# Minibinder variants against an Activator of Hsp90 ATPase homolog 1-like protein

The target is the Activator of Hsp90 ATPase homolog 1-like protein from Flavobacterium.

Target sequence: MRKELQSFIIVSAPLEEVFSYFFSLNPTVVLQNIWFVPKNEKNILNTDMIEPGDEELIYFQDGSTALYQLFSLIPRVSFSVHIDEFRSKRFKGFNAMRCHFTFTQLEHNKIIVDCRYQFYMDSSLRQLFFDLFLKGIIQKKLNADLALGADKLHVLV

Starting binder sequence: GPPVEEMTPAQVDAELEKLRKLFNSAEANGDEYFRTSLIEIVKLMGAGQRAEAKAELKELLEYLAQ

Predicted structure:
């Protein structure tokens, strides 16, 4: 019982810098334009996760947490992370999210960043609510977050 | 717009950017053929295989028009 969103962008920057930026990005930034979601404490994480199974906490400004888990990592190629155990009641009916990023080098400084976000909900009613009210908001934020990353990385090159 | 066969490389790149934005919309986002075809066209243009990119672009535009 999940919903999936996809986005991709072409980034003009070296592969290692592109990978490092998106690997450090808090995956819950895509939720931040939803009116009932607590604000993230940090949008860039100083993660030291290096192996599948590594975990750390994500903090929200309301003092609540969620569990951030590394599911797969192939350096400079791809990663998958899973977030669950959302402690705030503001995430009612929302069980988990997962994101998967894939990086394809076209040229020296041209990288396709391709991502898939999966959102897990506990009922068909929650899925209908997602489709009607959240999907468009999240998709626009995801597209904007990729564009922001591309803009920041281009300036650093 | 111009027929795909008559497009310059700049016109192809502009069309690919329009299609990328369309794919990233919530309405088109689940279409795996659209995604795969578009990424392949971008790869072909980057490799200098312009005739192959145009052939694939023509097929993609026909698919989207149905």
């Amino acid at each position: 019982m999940r919903k999936e969103l996809q986005s991709f962008i072409i980034v003009s920057a070296p592969l290692e810098e592109v990978f490092s930026y998106f690997f450090s990005l808090n995956p819950t930034v895509v939720l931040q334009n939803i009116w009932f979601v607590p604000k993230n404490e940090k949008n860039i994480l100083n993660t030291d996760m290096i192996e599948p199974g590594d975990e750390e906490l994500i903090y929200f400004q309301d003092g609540s947490t969620a569990l951030y888990q590394l599911f797969s990592l192939i350096p400079r190629v791809s990663f998958s992370v899973h977030i669950d155990e959302f402690r705030s009641k503001r995430f009612k009916g929302f069980n988990a999210m997962r994101c998967h990023f894939t990086f394809t080098q076209l040229e020296h400084n041209k990288i396709i960043v391709d991502c898939r976000y999966q959102f897990y909900m506990d009922s068909s009613l929650r899925q209908l609510f997602f489709d009607l009210f959240l999907k468009g908001i999240i998709q626009k934020k995801l597209n904007a977050d990729l564009a922001l990353g591309a803009d920041k990385l281009h300036v650093l090159v | 717009g111009p027929p795909v066969e008559e497009m310059t490389p700049a016109q192809v790149d502009a069309e690919l950017e329009k299609l990328r934005k369309l794919f990233n919309s919530a309405e088109a986002n689940g279409d795996e053929y659209f995604r795969t075809s578009l990424i392949e066209i971008v790869k072909l243009m980057g490799a200098g295989q312009r005739a192959e990119a145009k052939a694939e672009l023509k097929e993609l535009l026909e698919y989207l028009a149905q």

All structures and binding effects described here come from computational predictions of the complex, and none has been measured.

## Helices 1 and 2 against the target's strands

The first variant is N24D+E32K+L38Y. Binder Asn24 hydrogen-bonds to target Ser7, Gln139, Asn143 and the Phe8 backbone. Binder Glu32 hydrogen-bonds to target Gln6 and forms a salt bridge with Arg116, while binder Leu38 rests against target Phe8. The variant is expected to be a weaker binder than the starting design, and it has no reliable docked position. Aspartate lacks the amide hydrogen-bond donor of asparagine, and lysine would put a positive charge beside target Arg116; either could contribute.

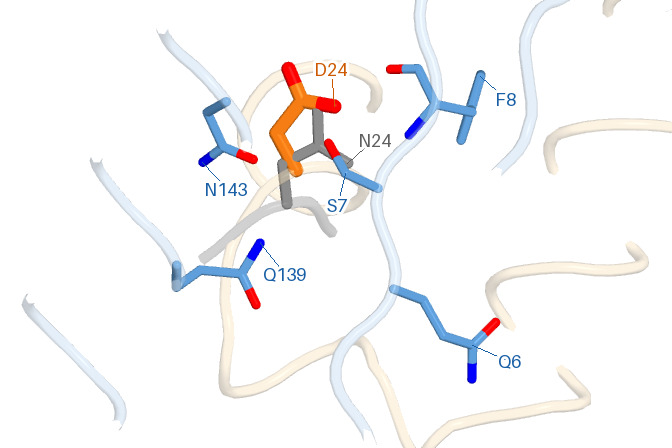
N24D, overlaid on the earlier pose, is shown with target Gln6, Ser7, Phe8, Gln139 and Asn143, with the old side chain in gray, the new one in orange and target residues in blue. Each close-up shows one of several predicted models, with close polar atoms joined by dashes; the description keeps to bonds found in a majority of the models.

E56A replaces a glutamate in binder helix 3 that has no lasting contact with the target. Predicted affinity is essentially unchanged, and the replacement is not kept. Alanine also stays clear of the target. Elsewhere, binder Arg35 loses its hydrogen bond to target Gln6, which suggests that this bond is dispensable.

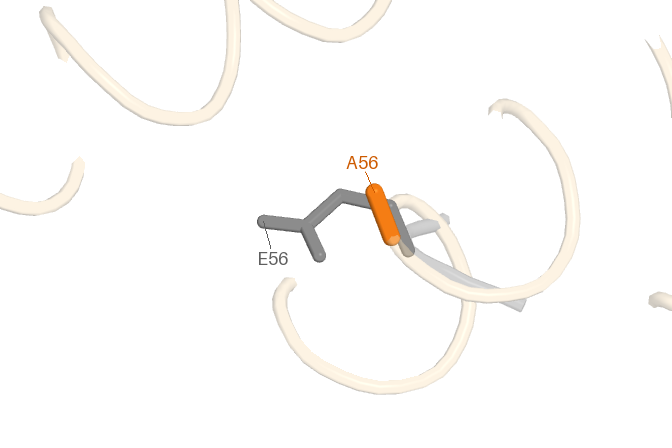
E56A is shown with no target residue near enough to draw.

A26L+L38F enlarges binder Ala26, a loop residue touching target Lys135 and Gln139, and Leu38, which meets target Phe8. The pair is expected to reduce affinity. The binder's placement becomes uncertain, possibly because one or both sites lack room for the extra bulk.

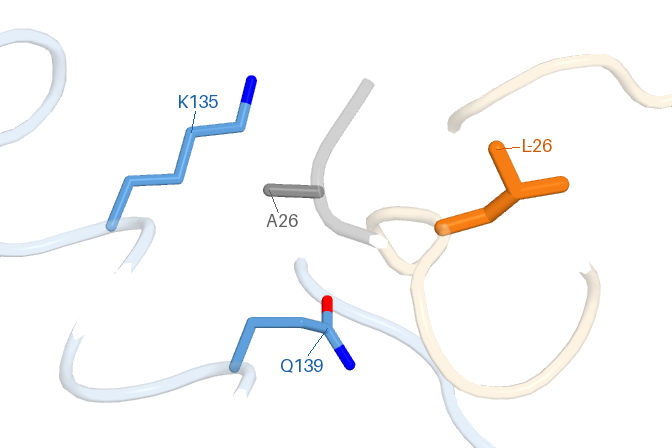
A26L is overlaid on the earlier pose beside target Lys135 and Gln139.

F23L+V42A+G46R alters binder Phe23, which lies against target Gln6 and Phe8, Val42, which contacts target Ile10, and Gly46, which grazes target Glu107. This variant is predicted to bind more weakly, with no dependable pose. The smaller side chains at 23 and 42 probably give up hydrophobic contact, and any attraction between the new arginine and target Glu107 does not appear to compensate.

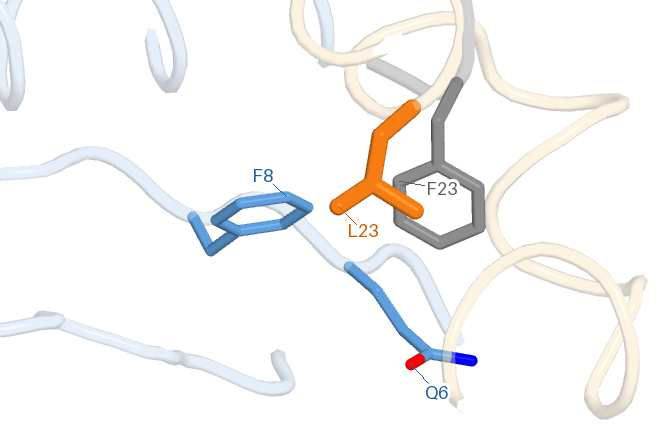
F23L is overlaid on the earlier pose beside target Gln6 and Phe8.

## The connecting loop and its flanks

A26L+N29A+Y33G changes binder Ala26, next to target Lys135 and Gln139, and Asn29, which touches target Leu5 and Gln6 and hydrogen-bonds to the Gln6 backbone. Binder Tyr33 has no persistent target contact. The result is expected to be a weaker binder, and its docking is unresolved. Alanine cannot make a side-chain hydrogen bond, and glycine at 33 may loosen helix 2.

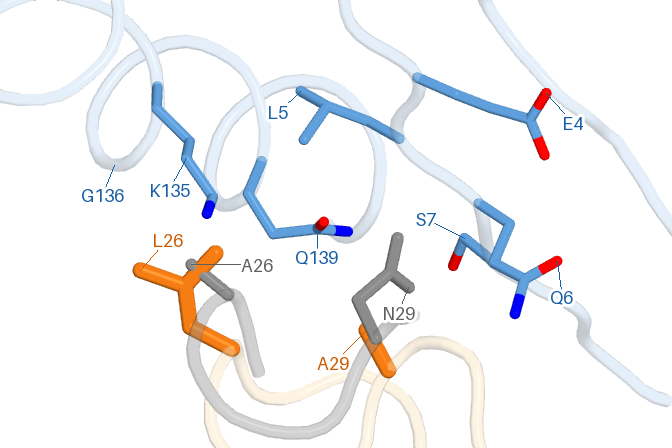
A26L and N29A are shown with target Leu5, Gln6, Lys135 and Gln139.

N24S+L38V+G46K shortens binder Asn24, the partner of target Ser7 and the Phe8 backbone, and Leu38, which lies on that phenylalanine. It also puts lysine in place of binder Gly46, near target Glu107. Together these replacements are expected to reduce affinity. No clear binding arrangement emerges, and the shorter serine and valine may fail to reach their partners.

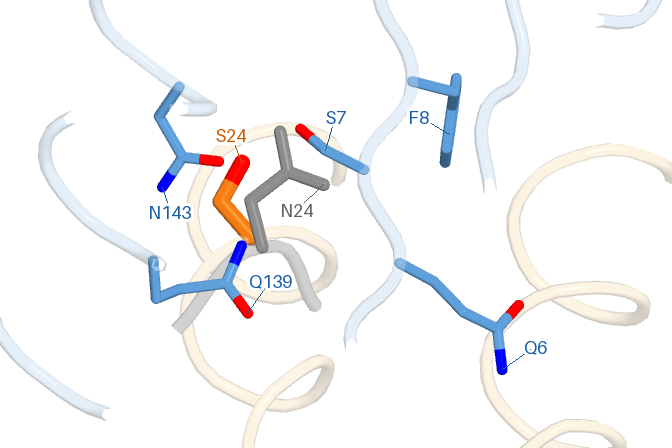
N24S is overlaid on the earlier pose among target Gln6, Ser7, Phe8, Gln139 and Asn143.

A26I+N29A is confined to the binder loop, where Ala26 meets target Lys135 and Gln139 and Asn29 bonds to the target Gln6 backbone. The variant is predicted to bind more weakly and cannot be placed reliably. A branched side chain at 26 may crowd the loop, although the loss of the Asn29 amide could equally be responsible.

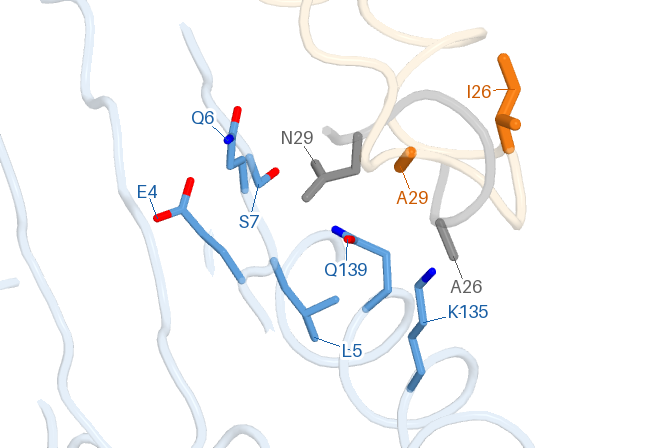
A26I and N29A are shown with target Leu5, Gln6, Lys135 and Gln139.

F23S+N24T+N29Y replaces binder Phe23, Asn24 and Asn29, which together cover the target strand from Leu5 to Phe8. It is expected to be a weaker binder, with an uncertain orientation. Removing an aromatic ring and both amides probably costs packing and hydrogen bonds at once.

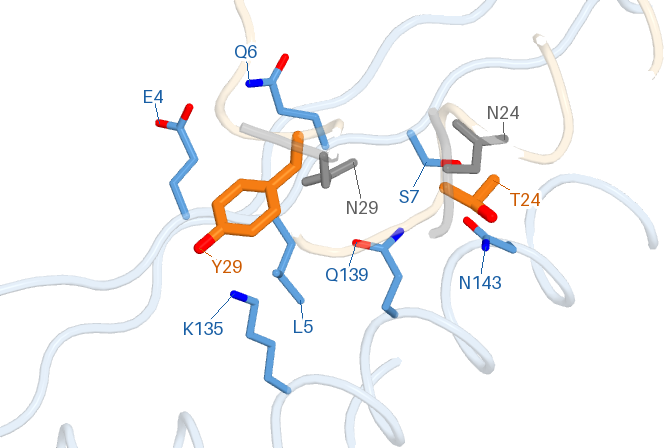
N29Y and N24T are overlaid on the earlier pose near target Leu5, Gln6, Ser7, Gln139 and Asn143.

E32I+V42T acts on binder Glu32, the partner of target Gln6 and Arg116, and on Val42, which sits against target Ile10. The combination is expected to reduce affinity, and no well-defined complex results. A polar residue becomes hydrophobic and a hydrophobic one becomes more polar, so each plausibly suits its neighbors less well.

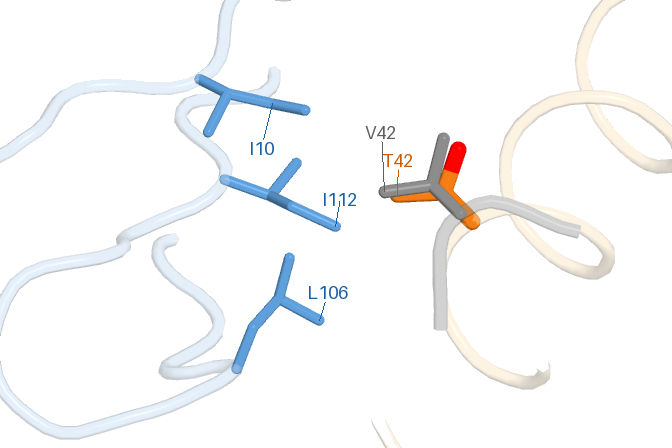
V42T is shown with target Ile10, Leu106 and Ile112.

A26G removes the methyl group with which the binder loop touches target Lys135 and Gln139. This variant is predicted to bind more tightly and becomes the best design so far. Gly26 only brushes target Gln139, so added contact at this position does not explain the gain. Glycine may relieve crowding or allow a better loop conformation, consistent with the poorer variants that carry leucine or isoleucine here.

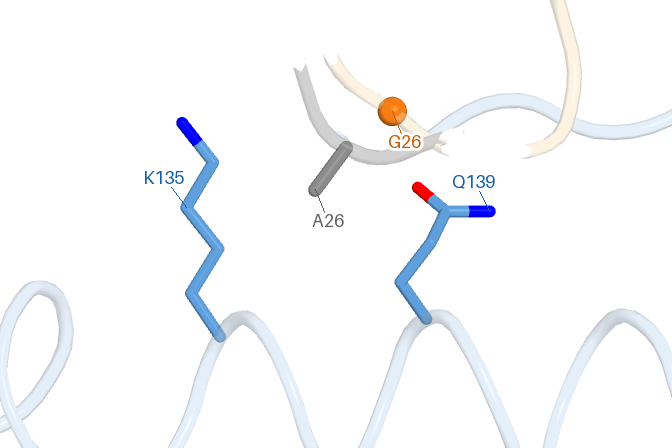
A26G is shown with target Lys135 and Gln139.

## Contacts around target Gln6 and Phe8

On the A26G background, R20D+N24A replaces binder Arg20 and Asn24, both hydrogen-bonded to the target Phe8 backbone. Arg20 also leans on target Phe8 and Ile9, and Asn24 bonds to target Ser7. The variant is expected to be a much weaker binder and has no trustworthy pose. Neither new side chain can donate a hydrogen bond, which probably leaves helix 1 poorly anchored to the strand.

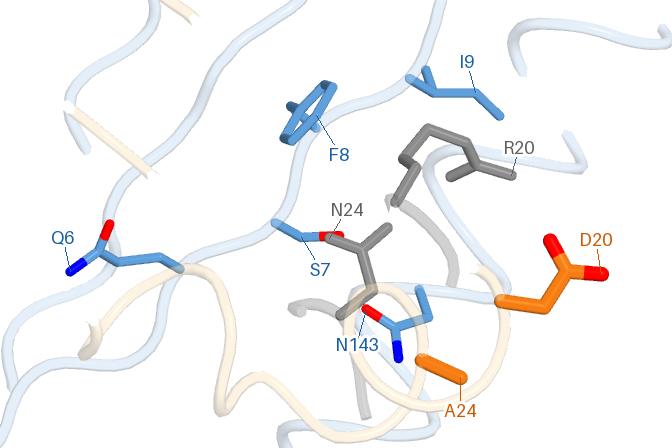
R20D and N24A are overlaid on the earlier pose beside target Gln6, Ser7, Phe8, Ile9 and Asn143.

E32M+L38I exchanges binder Glu32, paired with target Gln6 and Arg116, and Leu38, in contact with target Phe8. It is predicted to bind far more weakly, and its position is poorly defined. Methionine cannot form the salt bridge, making it the likelier cause, though the two replacements are not separated here.

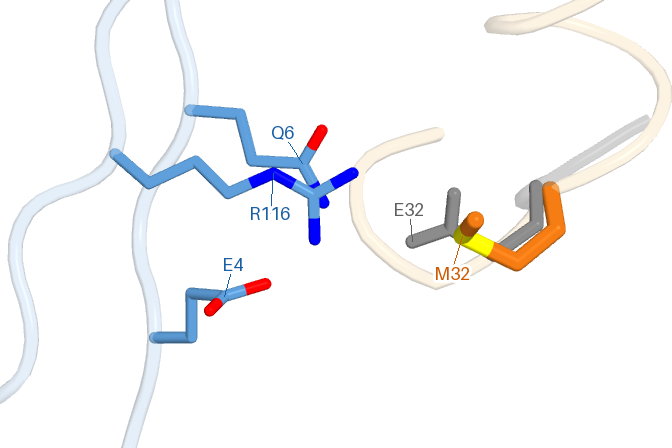
E32M is overlaid on the earlier pose near target Glu4, Gln6 and Arg116.

N24Y+L38P+V42I alters binder Asn24 at target Ser7 and Phe8, Leu38 at target Phe8, and Val42, which now touches target Ile10 and Ile112. These replacements are expected to reduce affinity sharply. The model finds no convincing fit. Tyrosine is unlikely to reproduce the amide's bonds, and proline probably distorts helix 2.

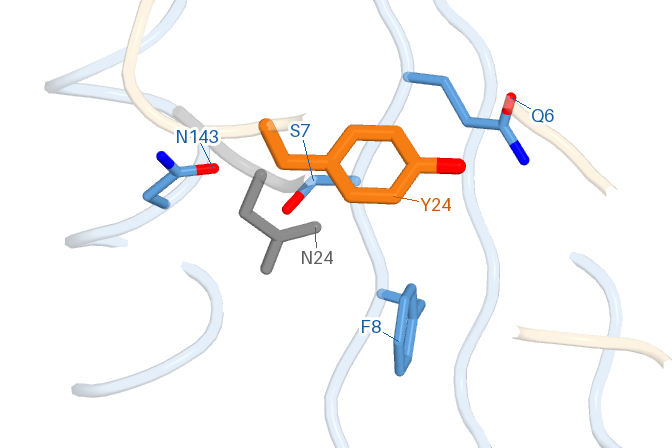
N24Y is shown with target Gln6, Ser7, Phe8 and Asn143.

L38I+E59K combines an isomer swap at binder Leu38, against target Phe8, with a charge reversal at Glu59, a helix 3 residue with no regular target contact. The variant is expected to be a much stronger binder and is now the best design so far. Ile38 still meets target Phe8, and Lys59 remains off the interface. The backbone of binder Gly30 gains a hydrogen bond to target Gln6, binder Arg35 settles against target Phe8, and binder Ile39 shifts from target Phe8 to Ile112. Binder Glu32 also moves away from the like-charged target Glu4. This repositioning may underlie the gain, but neither replacement can be credited alone.

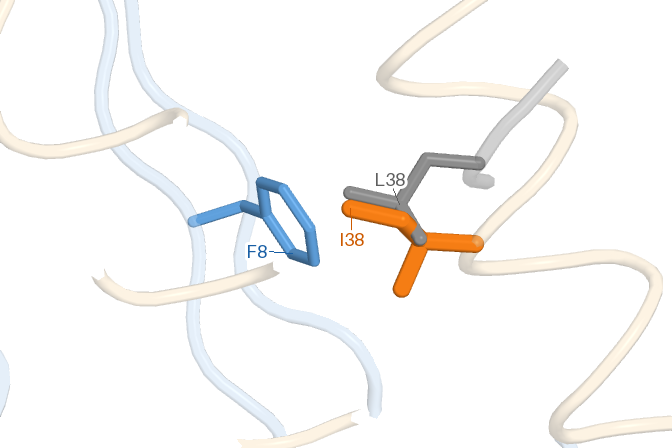
L38I is shown with target Phe8.

## Helix 2 and the patch around target Ile10 and Leu106

E17D+V42Y changes binder Glu17, a helix 1 residue that does not engage the target, and Val42, which contacts target Ile10. The pair is expected to enhance affinity, and both replacements join the best design so far. Tyr42 spans target Ile10 and Leu106, whereas Asp17 makes no lasting contact. Binder Ile39 returns to target Phe8, and binder Glu32 again approaches target Glu4. Wider coverage of the hydrophobic patch by the ring is a plausible reason, although tyrosine is not tested alone.

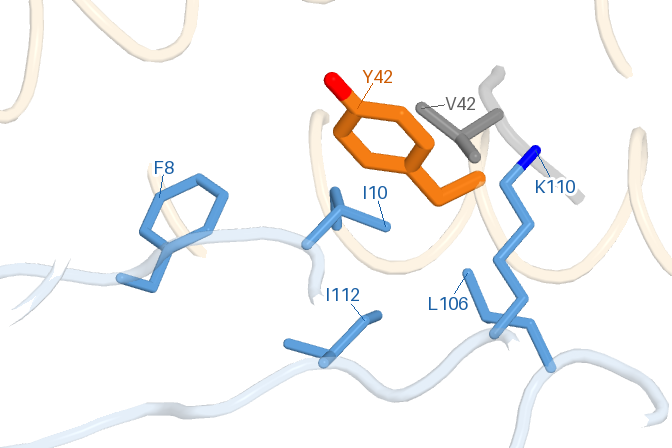
V42Y is shown with target Phe8, Ile10, Leu106, Lys110 and Ile112.

R35K+K43F replaces binder Arg35, which touches target Phe8 and forms a salt bridge with Asp114 near the like-charged Arg116, and binder Lys43, which lies along target Leu106. The variant is predicted to bind about as tightly as the best design so far and is not adopted. Lys35 keeps the arginine's contacts and adds a hydrogen bond to target Gln6, while Phe43 reaches target Thr104 as well as Leu106. Both sites seem tolerant, and the extra contacts bring no evident net benefit.

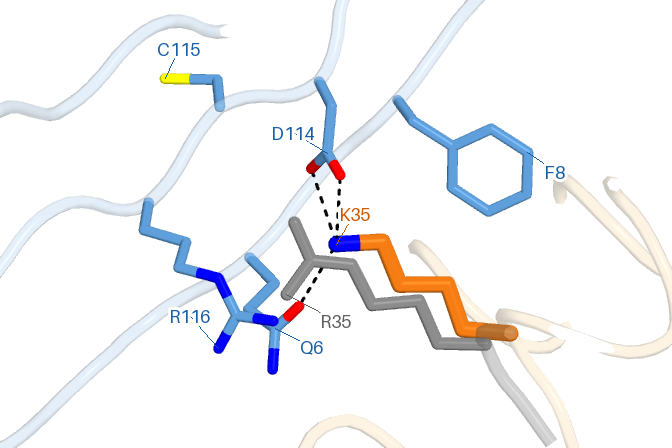
R35K is shown with target Gln6, Phe8, Asp114, Cys115 and Arg116.

G30S+I38L+K43Y changes binder Gly30, whose backbone bonds to target Gln6, Ile38 at target Phe8, and Lys43 at target Leu106. It is expected to be a far weaker binder. Leu38 and Tyr43 retain those contacts, but Ser30 only skims target Gln6. Binder Glu32 loses its hydrogen bond to that glutamine, while the binder Asn29 backbone gains one. The pattern suggests that serine disturbs a loop shape suited to glycine.

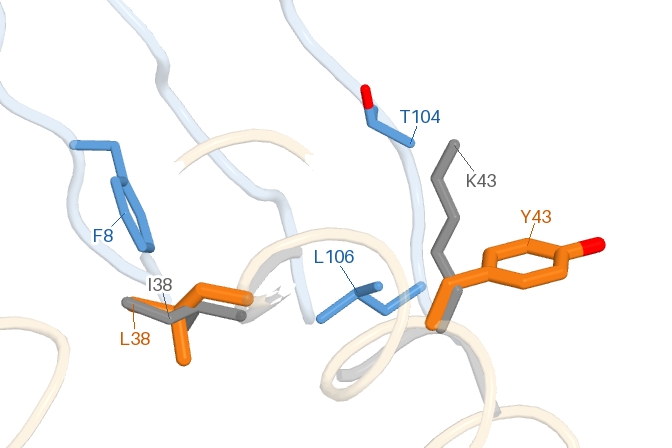
K43Y and I38L are shown with target Phe8, Thr104 and Leu106.

V12I+A28H+I38L replaces binder Val12 in helix 1 and Ala28 in the loop, neither in sustained contact with the target, along with Ile38 at target Phe8. This variant is predicted to bind more tightly and becomes the best design so far. Leu38 rests on target Phe8 as isoleucine does, and Ile12 and His28 add no persistent contacts, so the contacts do not explain the gain. The result does suggest that I38L is not the main problem in the preceding variant.

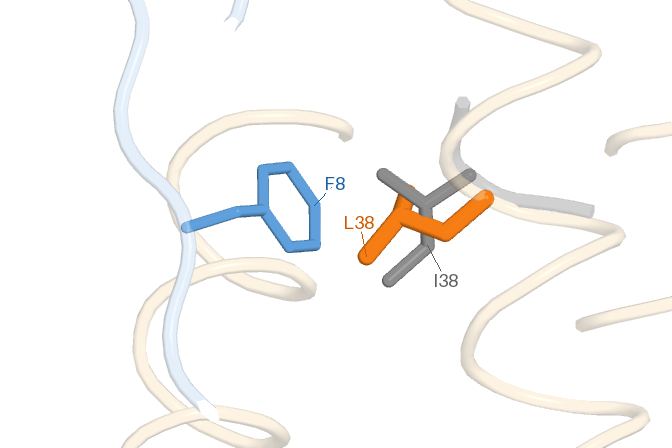
I38L is shown with target Phe8.

## The complete interface

The best design overall carries V12I+E17D+A26G+A28H+V42Y+E59K, with position 38 back at leucine. It is expected to be a much stronger binder than the starting design, and its interface is modelled with confidence.

Final binder sequence: GPPVEEMTPAQIDAELDKLRKLFNSGEHNGDEYFRTSLIEIYKLMGAGQRAEAKAELKKLLEYLAQ

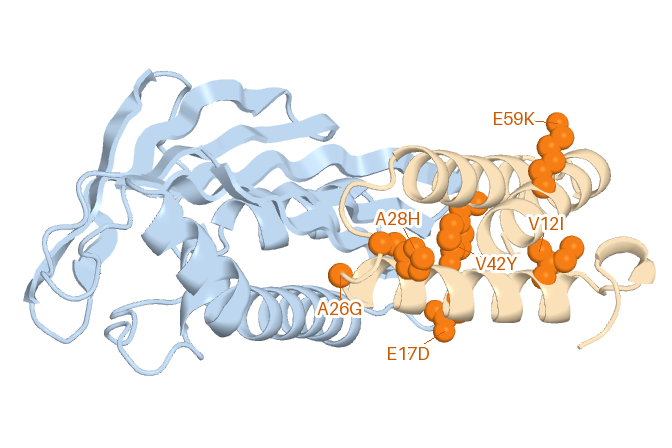
The final complex is shown with the target in pale blue, the binder in pale orange and side chains that differ from the start as orange spheres.

The predictions favor a binder that surrounds target Phe8 with hydrophobic side chains, here Phe23, Leu38, Ile39 and Tyr42. Either leucine or isoleucine suits position 38, and the ring at 42 also covers target Ile10 and Leu106.

Along the target strand, they favor hydrogen-bonding groups. Binder Arg20 and Asn24 engage the target Phe8 backbone, and Asn24 also bonds to target Ser7 and, through its own backbone, to Gln139 and Asn143. Binder Asn29 engages the backbone of target Glu4 and Gln6. The loop appears to prefer glycine at 26, the only improvement traced to a single replacement, and at 30. An acidic residue at binder position 32 pairs with target Arg116 and Gln6, and arginine or lysine at 35 pairs with target Asp114. Binder position 43, beside target Leu106, appears to accept lysine or phenylalanine.

The predictions argue against bulk at binder positions 26 and 30, proline within helix 2, smaller side chains at 23 and 42, and loss of Arg20, Asn24, Asn29 or Glu32. These cautions come from variants with several replacements, so the cost of each one remains an inference.